Designing a Minibinder for a DUF1016 Family Protein

The target was a bacterial protein of the DUF1016 family, or possibly one domain of it. Its site was mostly helical, with hydrophobic and aromatic side chains bordered by polar and charged ones. The binder had 82 residues in four helices. All structures and outcomes here were predicted by computer, and none was tested experimentally.

Target sequence: MPGEREAFDFDALIVSIRQAHSQLSAQAGKAVNVSLTLRNWLIGAYIREYEQNGTDRAKYGTTLLETLADRLSNTGIKSVSARSLRLYRQFYLIYPEIRQTLTANSSSQEGNHDQFR

Starting binder: SSEEEVKKKIKKIPEEMFDFLEKDPEAFIKALLKFLKKVMKEGGDEDDEFLFKMAKMPPKELKKQFKKSLKIMKKLVKKQFS

Co-folded model of the target and the binder:
Amino acid sequence: MPGEREAFDFDALIVSIRQAHSQLSAQAGKAVNVSLTLRNWLIGAYIREYEQNGTDRAKYGTTLLETLADRLSNTGIKSVSARSLRLYRQFYLIYPEIRQTLTANSSSQEGNHDQFR
Amino acid sequence: SSEEEVKKKIKKIPEEMFDFLEKDPEAFIKALLKFLKKVMKEGGDEDDEFLFKMAKMPPKELKKQFKKSLKIMKKLVKKQFS
């Protein structure tokens, strides 16, 4: 039998964020402004993907960022308070052109295409 | 299945980020400047010293340092997220 699917659940979200933190923060001494910027953008991207496709996302609702911040901080990761996580999510969303480009190869249209002004 | 497509998307997010940043760093820097304005207005964590240092940097210097550092990080991030 194929192994258990690694569904993108809350634990997988945490793992993704921890990997981004570990890999990019470890390089902070050489290119600190870029490494931390990219870490924060990736954190926003993973949170947004979880909000859209996380298999257990309904469990947390409005407590998502507080719960995530608590779990990440308990592992020693810095600058991941709920307030910071919200800012990182906003960072990712400020640039929808980048997000649209990352999905362009298999275009998917979210919702209707009613014309708006 | 759709589960496997989501997993593939998650795994490739860092690679696609670097590929896009290499093609259009100006657009990313504009988004970064907007984000830093929100950080200064709303106040981030005290341990976000690097974000505040970037927010105080002139935009031309930020762009210069970002492009210089991006070349160094591209290989390392792709390797570690592969």
């Amino acid at each position: 039998m194929p192994g258990e699917r690694e569904a993108f659940d809350f634990d997988a979200l945490i793992v993704s964020i921890r990997q981004a933190h570990s890999q990019l923060s470890a390089q902070a001494g050489k290119a600190v402004n870029v490494s931390l910027t990219l870490r924060n953008w990736l954190i926003g991207a993973y949170i947004r993907e979880y909000e859209q496709n996380g298999t257990d996302r309904a469990k947390y609702g409005t407590t998502l960022l507080e719960t995530l911040a608590d779990r990440l901080s308990n592992t020693g990761i810095k600058s991941v308070s709920a307030r910071s996580l919200r800012l990182y999510r906003q960072f990712y969303l400020i640039y929808p052109e980048i997000r649209q480009t990352l999905t362009a190869n298999s275009s998917s249209q979210e919702g209707n295409h009613d014309q708006f002004r | 299945s759709s589960e496997e497509e989501v997993k593939k998307k998650i795994k490739k997010i860092p690679e696609e980020m670097f590929d896009f940043l290499e093609k259009d760093p100006e657009a990313f820097i504009k988004a970064l400047l907007k984000f830093l304005k929100k950080v200064m207005k709303e106040g981030g964590d005290e341990d976000d010293e690097f974000l505040f240092k970037m927010a105080k940097m002139p935009p031309k210097e930020l762009k210069k340092q970002f492009k210089k550092s991006l070349k160094i990080m591209k290989k390392l991030v792709k390797k570690q997220f592969s």

Each mutant was built on the running best, initially the starting binder. Replaced residues belong to the binder, and the residues they touch belong to the target.

1. The first mutant was Phe66→Leu/Ser69→Gly/Gln80→Val, all in helix 4. Phe66 had touched target Val34, Ser69 had touched Ala31 and Val34, and Gln80 had made a backbone hydrogen bond to Gln23. Given these replacements, the binder was predicted to bind worse. Leu66 kept its partner, but Gly69 only grazed the target and the hydrogen bond disappeared, so helix 4 probably sat less snugly.

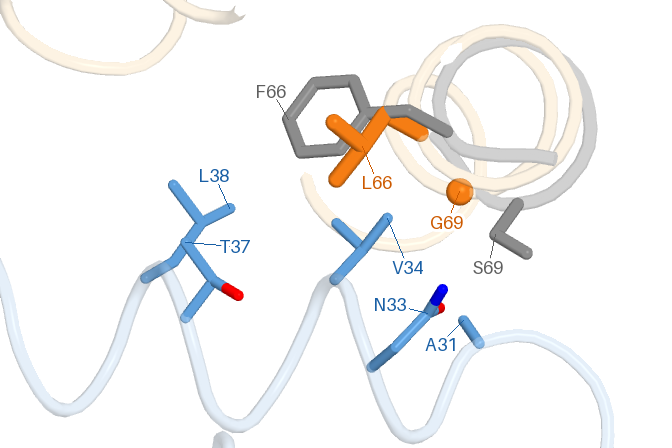
Ser69→Gly and Phe66→Leu near target Ala31 and Val34, with old side chains gray, new ones orange and target residues blue. In every panel, a dashed line is a polar contact in that particular model; a bond that most other predictions lack is treated as absent in the text.

2. In Phe28→Ala/Phe50→Tyr/Leu62→Phe, Phe28 of helix 2 had nestled among target Thr37, Leu38, Trp41 and Phe91. Phe50 of helix 3 had touched Val32 and Leu36, while Leu62 had no lasting partner. This variant was a far weaker predicted binder, with no reliable placement. Removing the Phe28 ring from its hydrophobic patch was a plausible cause.

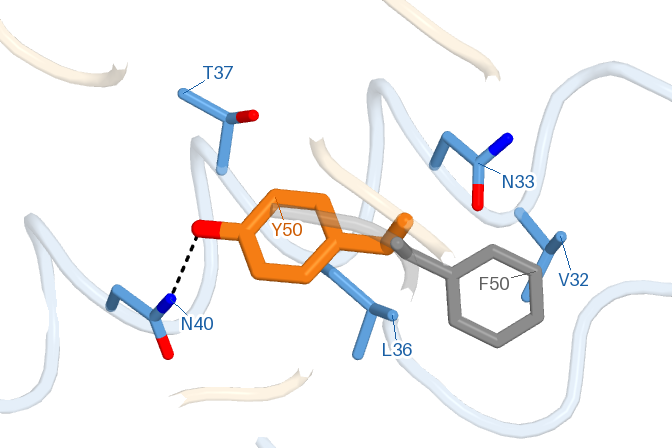
Phe50→Tyr beside target Val32, Asn33 and Leu36.

3. The binder was changed by Leu32→Val/Phe66→Asp/Phe81→Ser. Leu32 of helix 2 had rested on target Thr37 and Phe91, Phe66 on Val34, and Phe81 of helix 4 on Ala20, Gln23 and Leu42. A large impairment of predicted binding followed, and the complex was uncertain. Every replacement removed hydrophobic bulk, which these greasy partners probably needed.

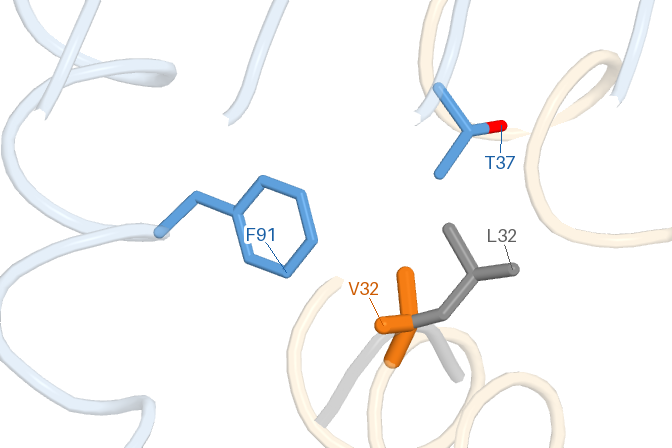
Leu32→Val beside target Thr37 and Phe91.

4. Phe28→Val/Asp48→Gly/Met54→Arg altered the ring beside target Trp41, a loop residue hydrogen-bonded to Tyr88, and a helix 3 residue touching Asn33. The modelled hold was much weaker, with no dependable binding position. Valine likely could not span the patch that phenylalanine covered, and glycine had no side chain to offer Tyr88.

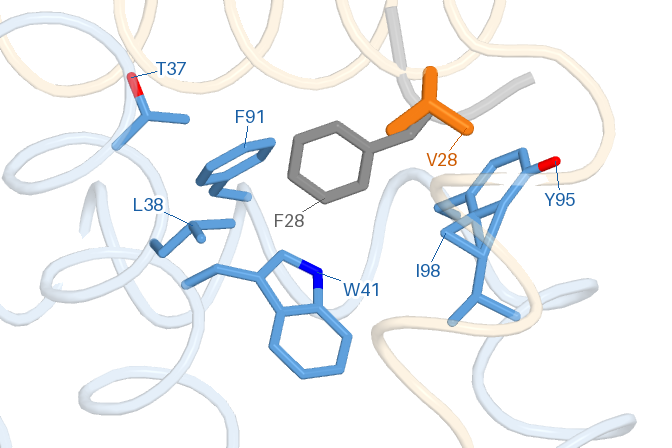
Phe28→Val near target Trp41 and Phe91, with the variant laid onto the earlier pose.

5. Next came Ala31→Trp/Phe66→Lys/Ser69→Met. Binder Ala31, in helix 2, had lain against target Ile94 and Tyr95, and the other two against Val34. This binder underperformed the running best by a wide predicted margin and could not be placed with confidence. Enlarging two small residues may have crowded the interface, while lysine brought charge to a nonpolar contact.

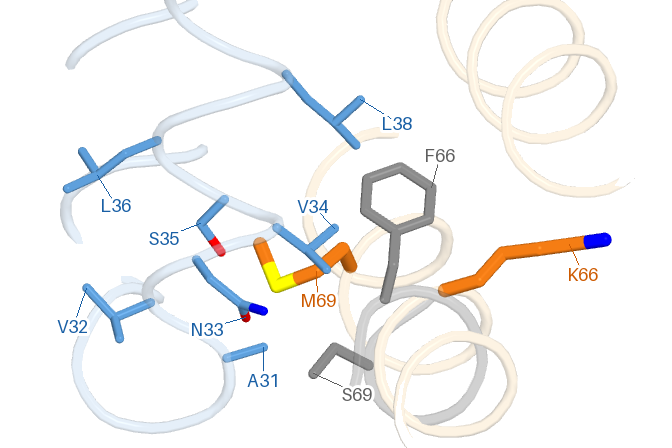
Ser69→Met and Phe66→Lys near target Ala31 and Val34, with the variant laid onto the earlier pose.

6. In Phe35→Tyr/Asp47→Glu/Asp48→Glu, Phe35 of helix 2 had met target Leu87, Tyr88 and Phe91, and the loop aspartates had hydrogen-bonded to Ser79 and Tyr88, respectively. The model suggested looser binding. In a shifted pose, Tyr35 kept only Phe91, Glu47 took over the bond to Tyr88, and Glu48 had no stable partner. Lengthening both acids may have put the loop out of register.

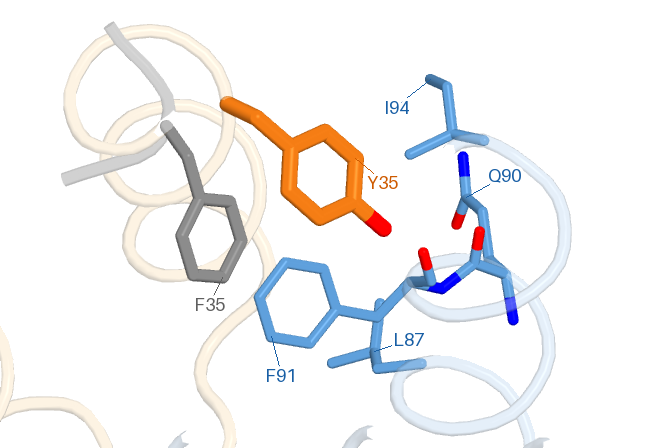
Phe35→Tyr near target Leu87 and Phe91, with the old binder laid onto the new pose.

7. Lys7→Arg/Leu32→Arg/Gly43→Ser changed a helix 1 residue that brushed target Glu6, the leucine on Thr37 and Phe91, and a loop glycine whose backbone bonded to Arg83. With these, the binder was expected to bind far worse, and no trustworthy arrangement emerged. Forcing a charged arginine against Phe91 was a likely cost.

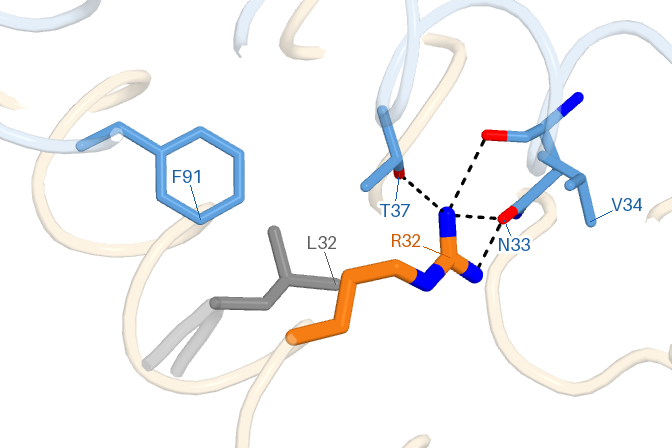
Leu32→Arg beside target Thr37 and Phe91.

8. In Glu4→Arg/Phe35→Val/Gln80→Lys, Glu4 had no regular partner, Phe35 had lain by target Phe91, and Gln80 had bonded to Gln23. The variant was a weaker predicted binder. The pose moved: Val35 met Ile94, Glu97 and Ile98, Lys80 hydrogen-bonded to Ser16, and Arg4 stayed free. Without a ring at 35, helix 2 may have slid from its seat.

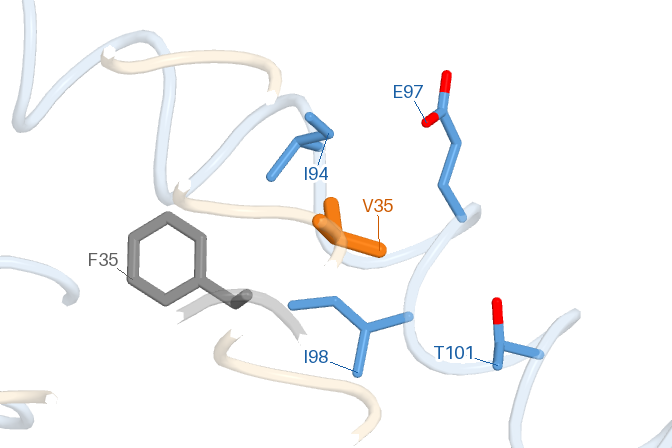
Phe35→Val near target Ile94, Glu97 and Ile98, with the old binder laid onto the new pose.

9. The replacements were Glu16→Val/Phe28→Thr/Met54→Tyr. Glu16 of helix 1 had skimmed target Leu102, Phe28 had covered the Trp41 patch, and Met54 had touched Asn33. Predicted binding was severely impaired, leaving the binder's position unresolved. Small, polar threonine was probably a poor substitute for the ring, although tyrosine at 54 could also have interfered.

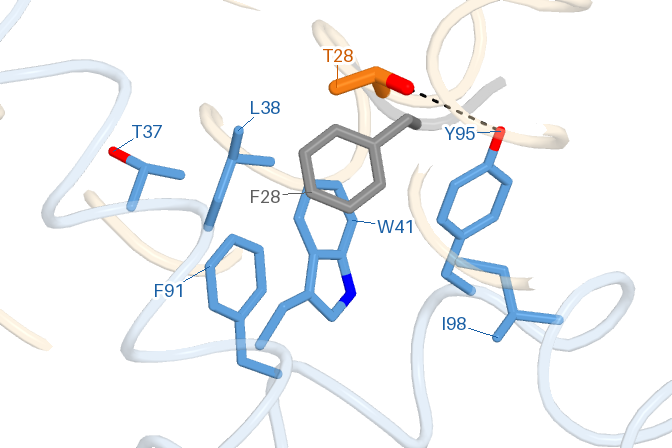
Phe28→Thr among target Thr37, Leu38, Trp41 and Phe91.

10. Ala31→Arg/Phe35→Ile/Met54→Trp changed the contacts with target Ile94 and Tyr95, with Leu87, Tyr88 and Phe91, and with Asn33, respectively. The computed hold was far weaker, and no convincing complex formed. Arginine and tryptophan may have been too bulky, and isoleucine lacked a flat face for the target's aromatic rings.

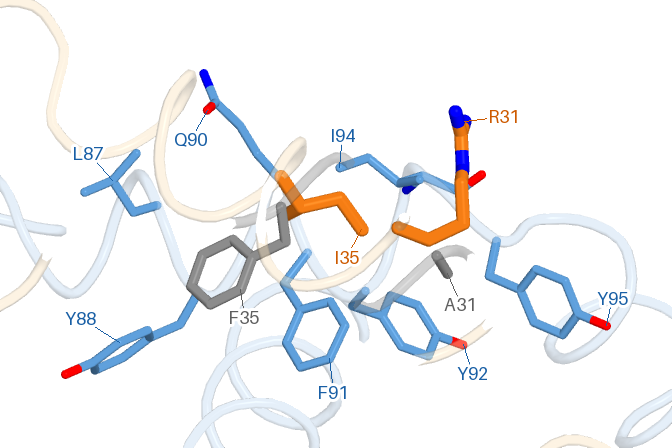
Phe35→Ile and Ala31→Arg near target Phe91 and Ile94, with the variant laid onto the earlier pose.

11. In Phe28→Gln/Lys38→Arg/Phe81→Met, the phenylalanines had reached target Trp41 and Leu42, among others, while Lys38 of helix 2 had grazed Leu87, Gln90 and Ile94. The mutant fell far below the running best in predicted binding, without a reliable pose. Every replacement of Phe28 had now ended this way, which implicated its ring, though none was made alone.

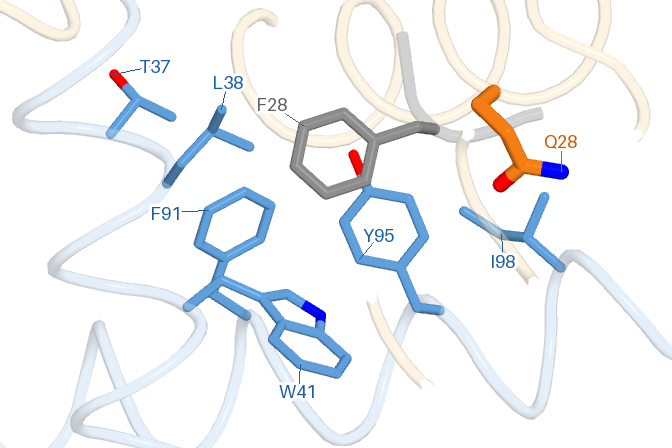
Phe28→Gln among target Leu38, Trp41 and Phe91.

12. Lys7→Arg/Asp24→Trp/Ala31→Glu replaced residues lightly touching target Glu6 and Tyr95, plus the alanine against Ile94 and Tyr95. The modelled complex pointed to looser binding. The binder shifted, with Arg7 unpaired, Trp24 on Leu102 and Glu31 on Ile98, while binder Met17 and Phe18 left target Leu38. As with tryptophan and arginine, a larger residue at 31 may have disturbed a close fit.

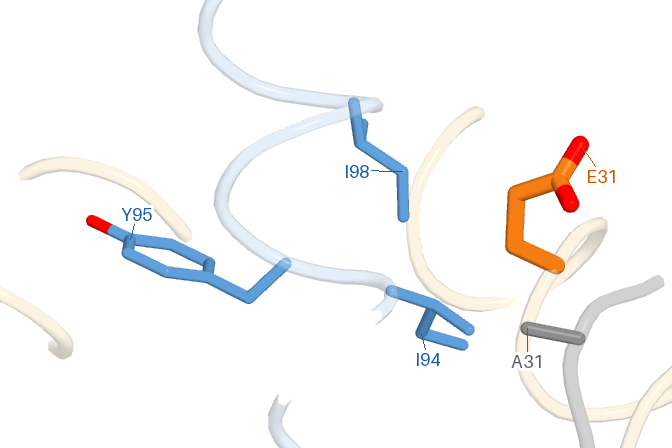
Ala31→Glu near target Ile94, Tyr95 and Ile98.

13. In Pro14→Ser/Phe35→Tyr/Leu51→Ile, Pro14 of helix 1 had touched target Leu42, Phe35 had met Leu87, Tyr88 and Phe91, and Leu51 of helix 3 had brushed Asn40. Given these, the binder was predicted to bind better, and it became the running best. In a new pose, Ser14 hydrogen-bonded to Tyr46, and Tyr35 bonded to Asn40 while keeping Leu87 and Phe91. Ile51 still only brushed Asn40. The new bonds may have helped, as may removing a helix-straining proline. Tyr35 had missed Asn40 in mutant 6, so its value probably depended on context.

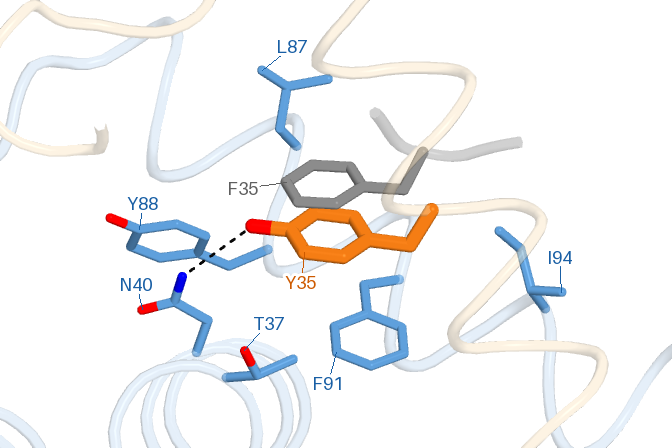
Phe35→Tyr among target Asn40, Leu87 and Phe91.

14. The new running best received Lys9→Met/Gly44→Pro/Lys53→Ile. Lys9 of helix 1 had lain along target Glu6, Ala7 and Phe8, bonding to the Ala7 backbone, while Gly44 and Lys53 had grazed Arg83 and Asn33. This variant was a much weaker predicted binder. Met9 only skimmed Glu49, and the other two contacts stayed faint. Losing the lysine's amine probably loosened helix 1, and proline may have strained the loop.

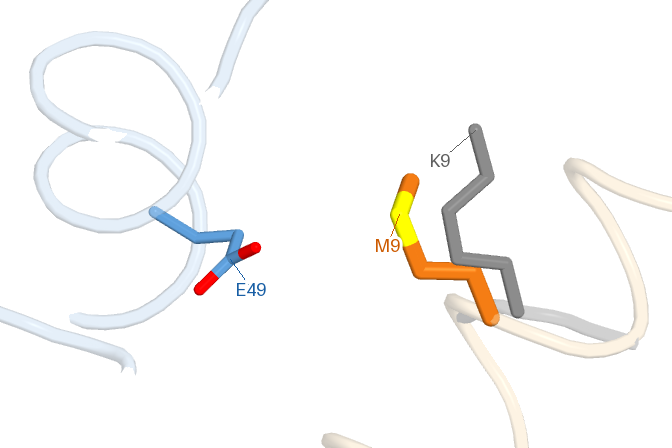
Lys9→Met beside target Glu49, with the old binder laid onto the new pose.

15. The binder was changed by Ile13→Leu/Leu32→Met/Gly44→Lys. Ile13 of helix 1 had touched target Arg5, Phe8, Tyr46 and Glu49, Leu32 had touched Thr37 and Phe91, and Gly44 had grazed Arg83. A large predicted impairment followed. The pose changed, carrying Leu13 to Tyr92, while the other positions kept their partners. Isoleucine's shape may have helped seat helix 1, and Lys44 brought positive charge near Arg83.

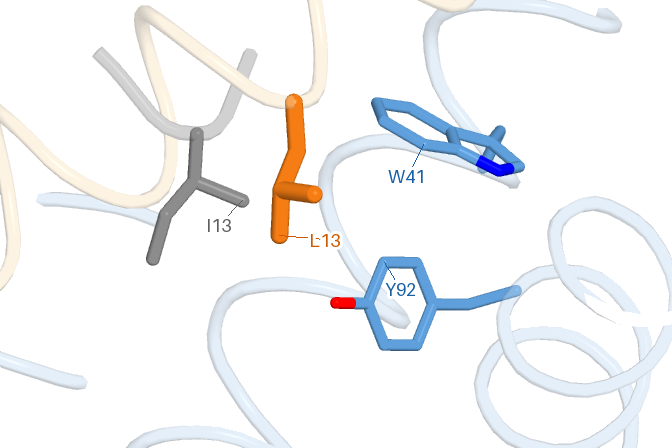
Ile13→Leu near target Trp41 and Tyr92, with the old binder laid onto the new pose.

16. In Asp47→Glu/Phe50→Glu/Met73→Tyr, Asp47 had bonded to target Ser79, Phe50 had covered Asn33, Leu36 and Thr37, and Met73 of helix 4 had touched Leu24 and Leu38. The predicted hold was stronger, and this mutant became the running best. After a shift, Glu47 formed a salt bridge with Arg39, Glu50 hydrogen-bonded to Asn33 while touching Leu36, and Tyr73 only brushed Gln27 and Lys30. Binder Lys9 also regained its original salt bridge with target Glu49. The acids plausibly suited this polar edge, although Glu47 had not bridged to Arg39 in mutant 6, where Asp48 was also changed.

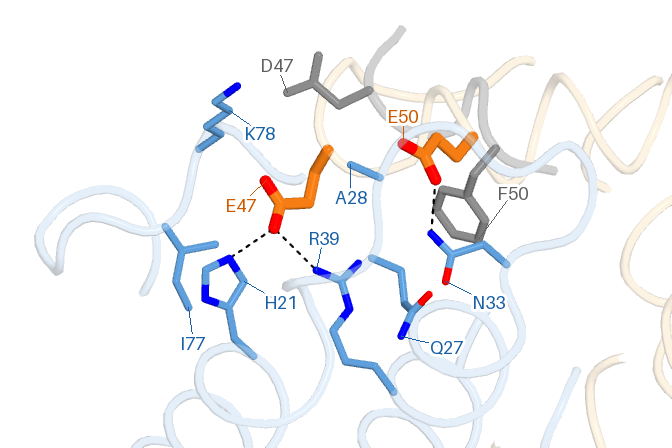
Phe50→Glu and Asp47→Glu near target Asn33 and Arg39.

17. In Val6→Arg/Phe20→Asp/Leu33→Lys, Val6 and Phe20 of helix 1 had rested on target Ala12 and Tyr95, and Leu33 had no lasting target contact. The mutant greatly underperformed the running best in the prediction. Arg6 and Asp20 made salt bridges with Asp9 and Arg99, and Lys33 stayed unpaired, but the pose moved. Binder Met17 and Leu21 left target Leu38, and Phe28 left Thr37. Peripheral ion pairs apparently could not repay lost central packing.

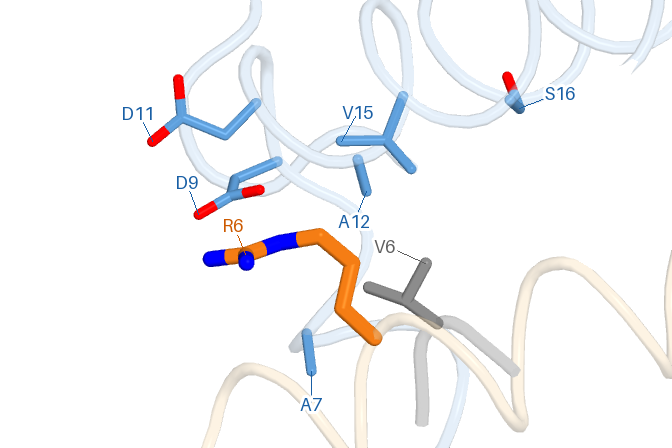
Val6→Arg near target Asp9, Asp11 and Ala12.

18. In Glu16→Arg/Asp24→His/Lys30→Glu, Glu16 had skimmed target Tyr92 and Tyr95, Asp24 had skimmed Leu102, and Lys30 of helix 2 had touched Ile98. The model suggested much looser binding. Arg16 had no stable partner, His24 met Arg99, and Glu30 kept Ile98. These modest changes did not explain the drop, though the accompanying shift pulled binder Met17 off target Leu38.

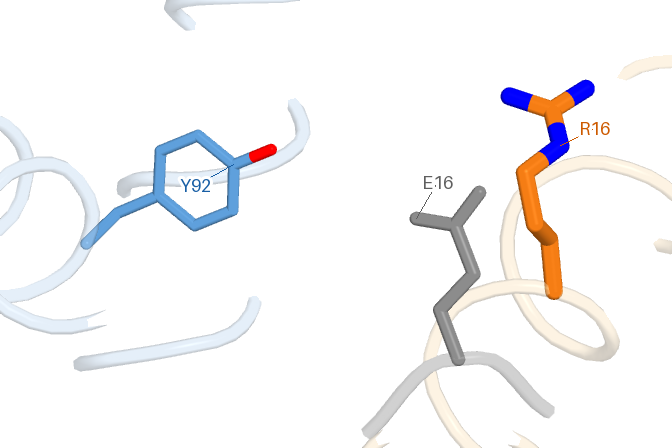
Glu16→Arg beside target Tyr92.

The best design overall was mutant 16, carrying Pro14→Ser/Phe35→Tyr/Leu51→Ile together with Asp47→Glu/Phe50→Glu/Met73→Tyr. It was predicted to bind far better than the starting binder, with a confidently modelled interface.

Final binder: SSEEEVKKKIKKISEEMFDFLEKDPEAFIKALLKYLKKVMKEGGDEEDEEIFKMAKMPPKELKKQFKKSLKIYKKLVKKQFS

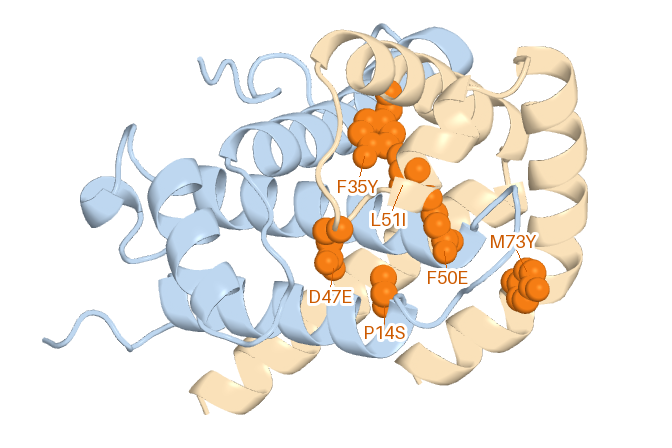
The final complex, with the target pale blue, the binder pale orange and side chains that differ from the start as orange spheres.

Since replacements always came in groups, lessons about single positions remained inferences. The predictions favored a hydrophobic center, with binder Phe28 and Leu32 against target Thr37 and Phe91, and Phe28 and Met17 against Leu38 and Trp41. Around it they favored a small residue at binder position 31 beside target Ile94, and an aromatic at 35, where tyrosine could also bond to Asn40. Binder Ile13 on target Tyr46, Phe66 on Val34 and Phe81 on Leu42 extended the packing.

At the edges, the predictions favored complementary polar groups: binder Lys9 for target Glu49, Glu47 and Asp48 for Arg39, Glu42 and Asp45 for Arg86 and Arg83, and Glu50 for Asn33. They disfavored shrinking Phe28 or Phe35, enlarging binder Ala31 or Met54, placing charge at binder positions 32 or 66, and gaining outlying salt bridges at the expense of packing on target Leu38.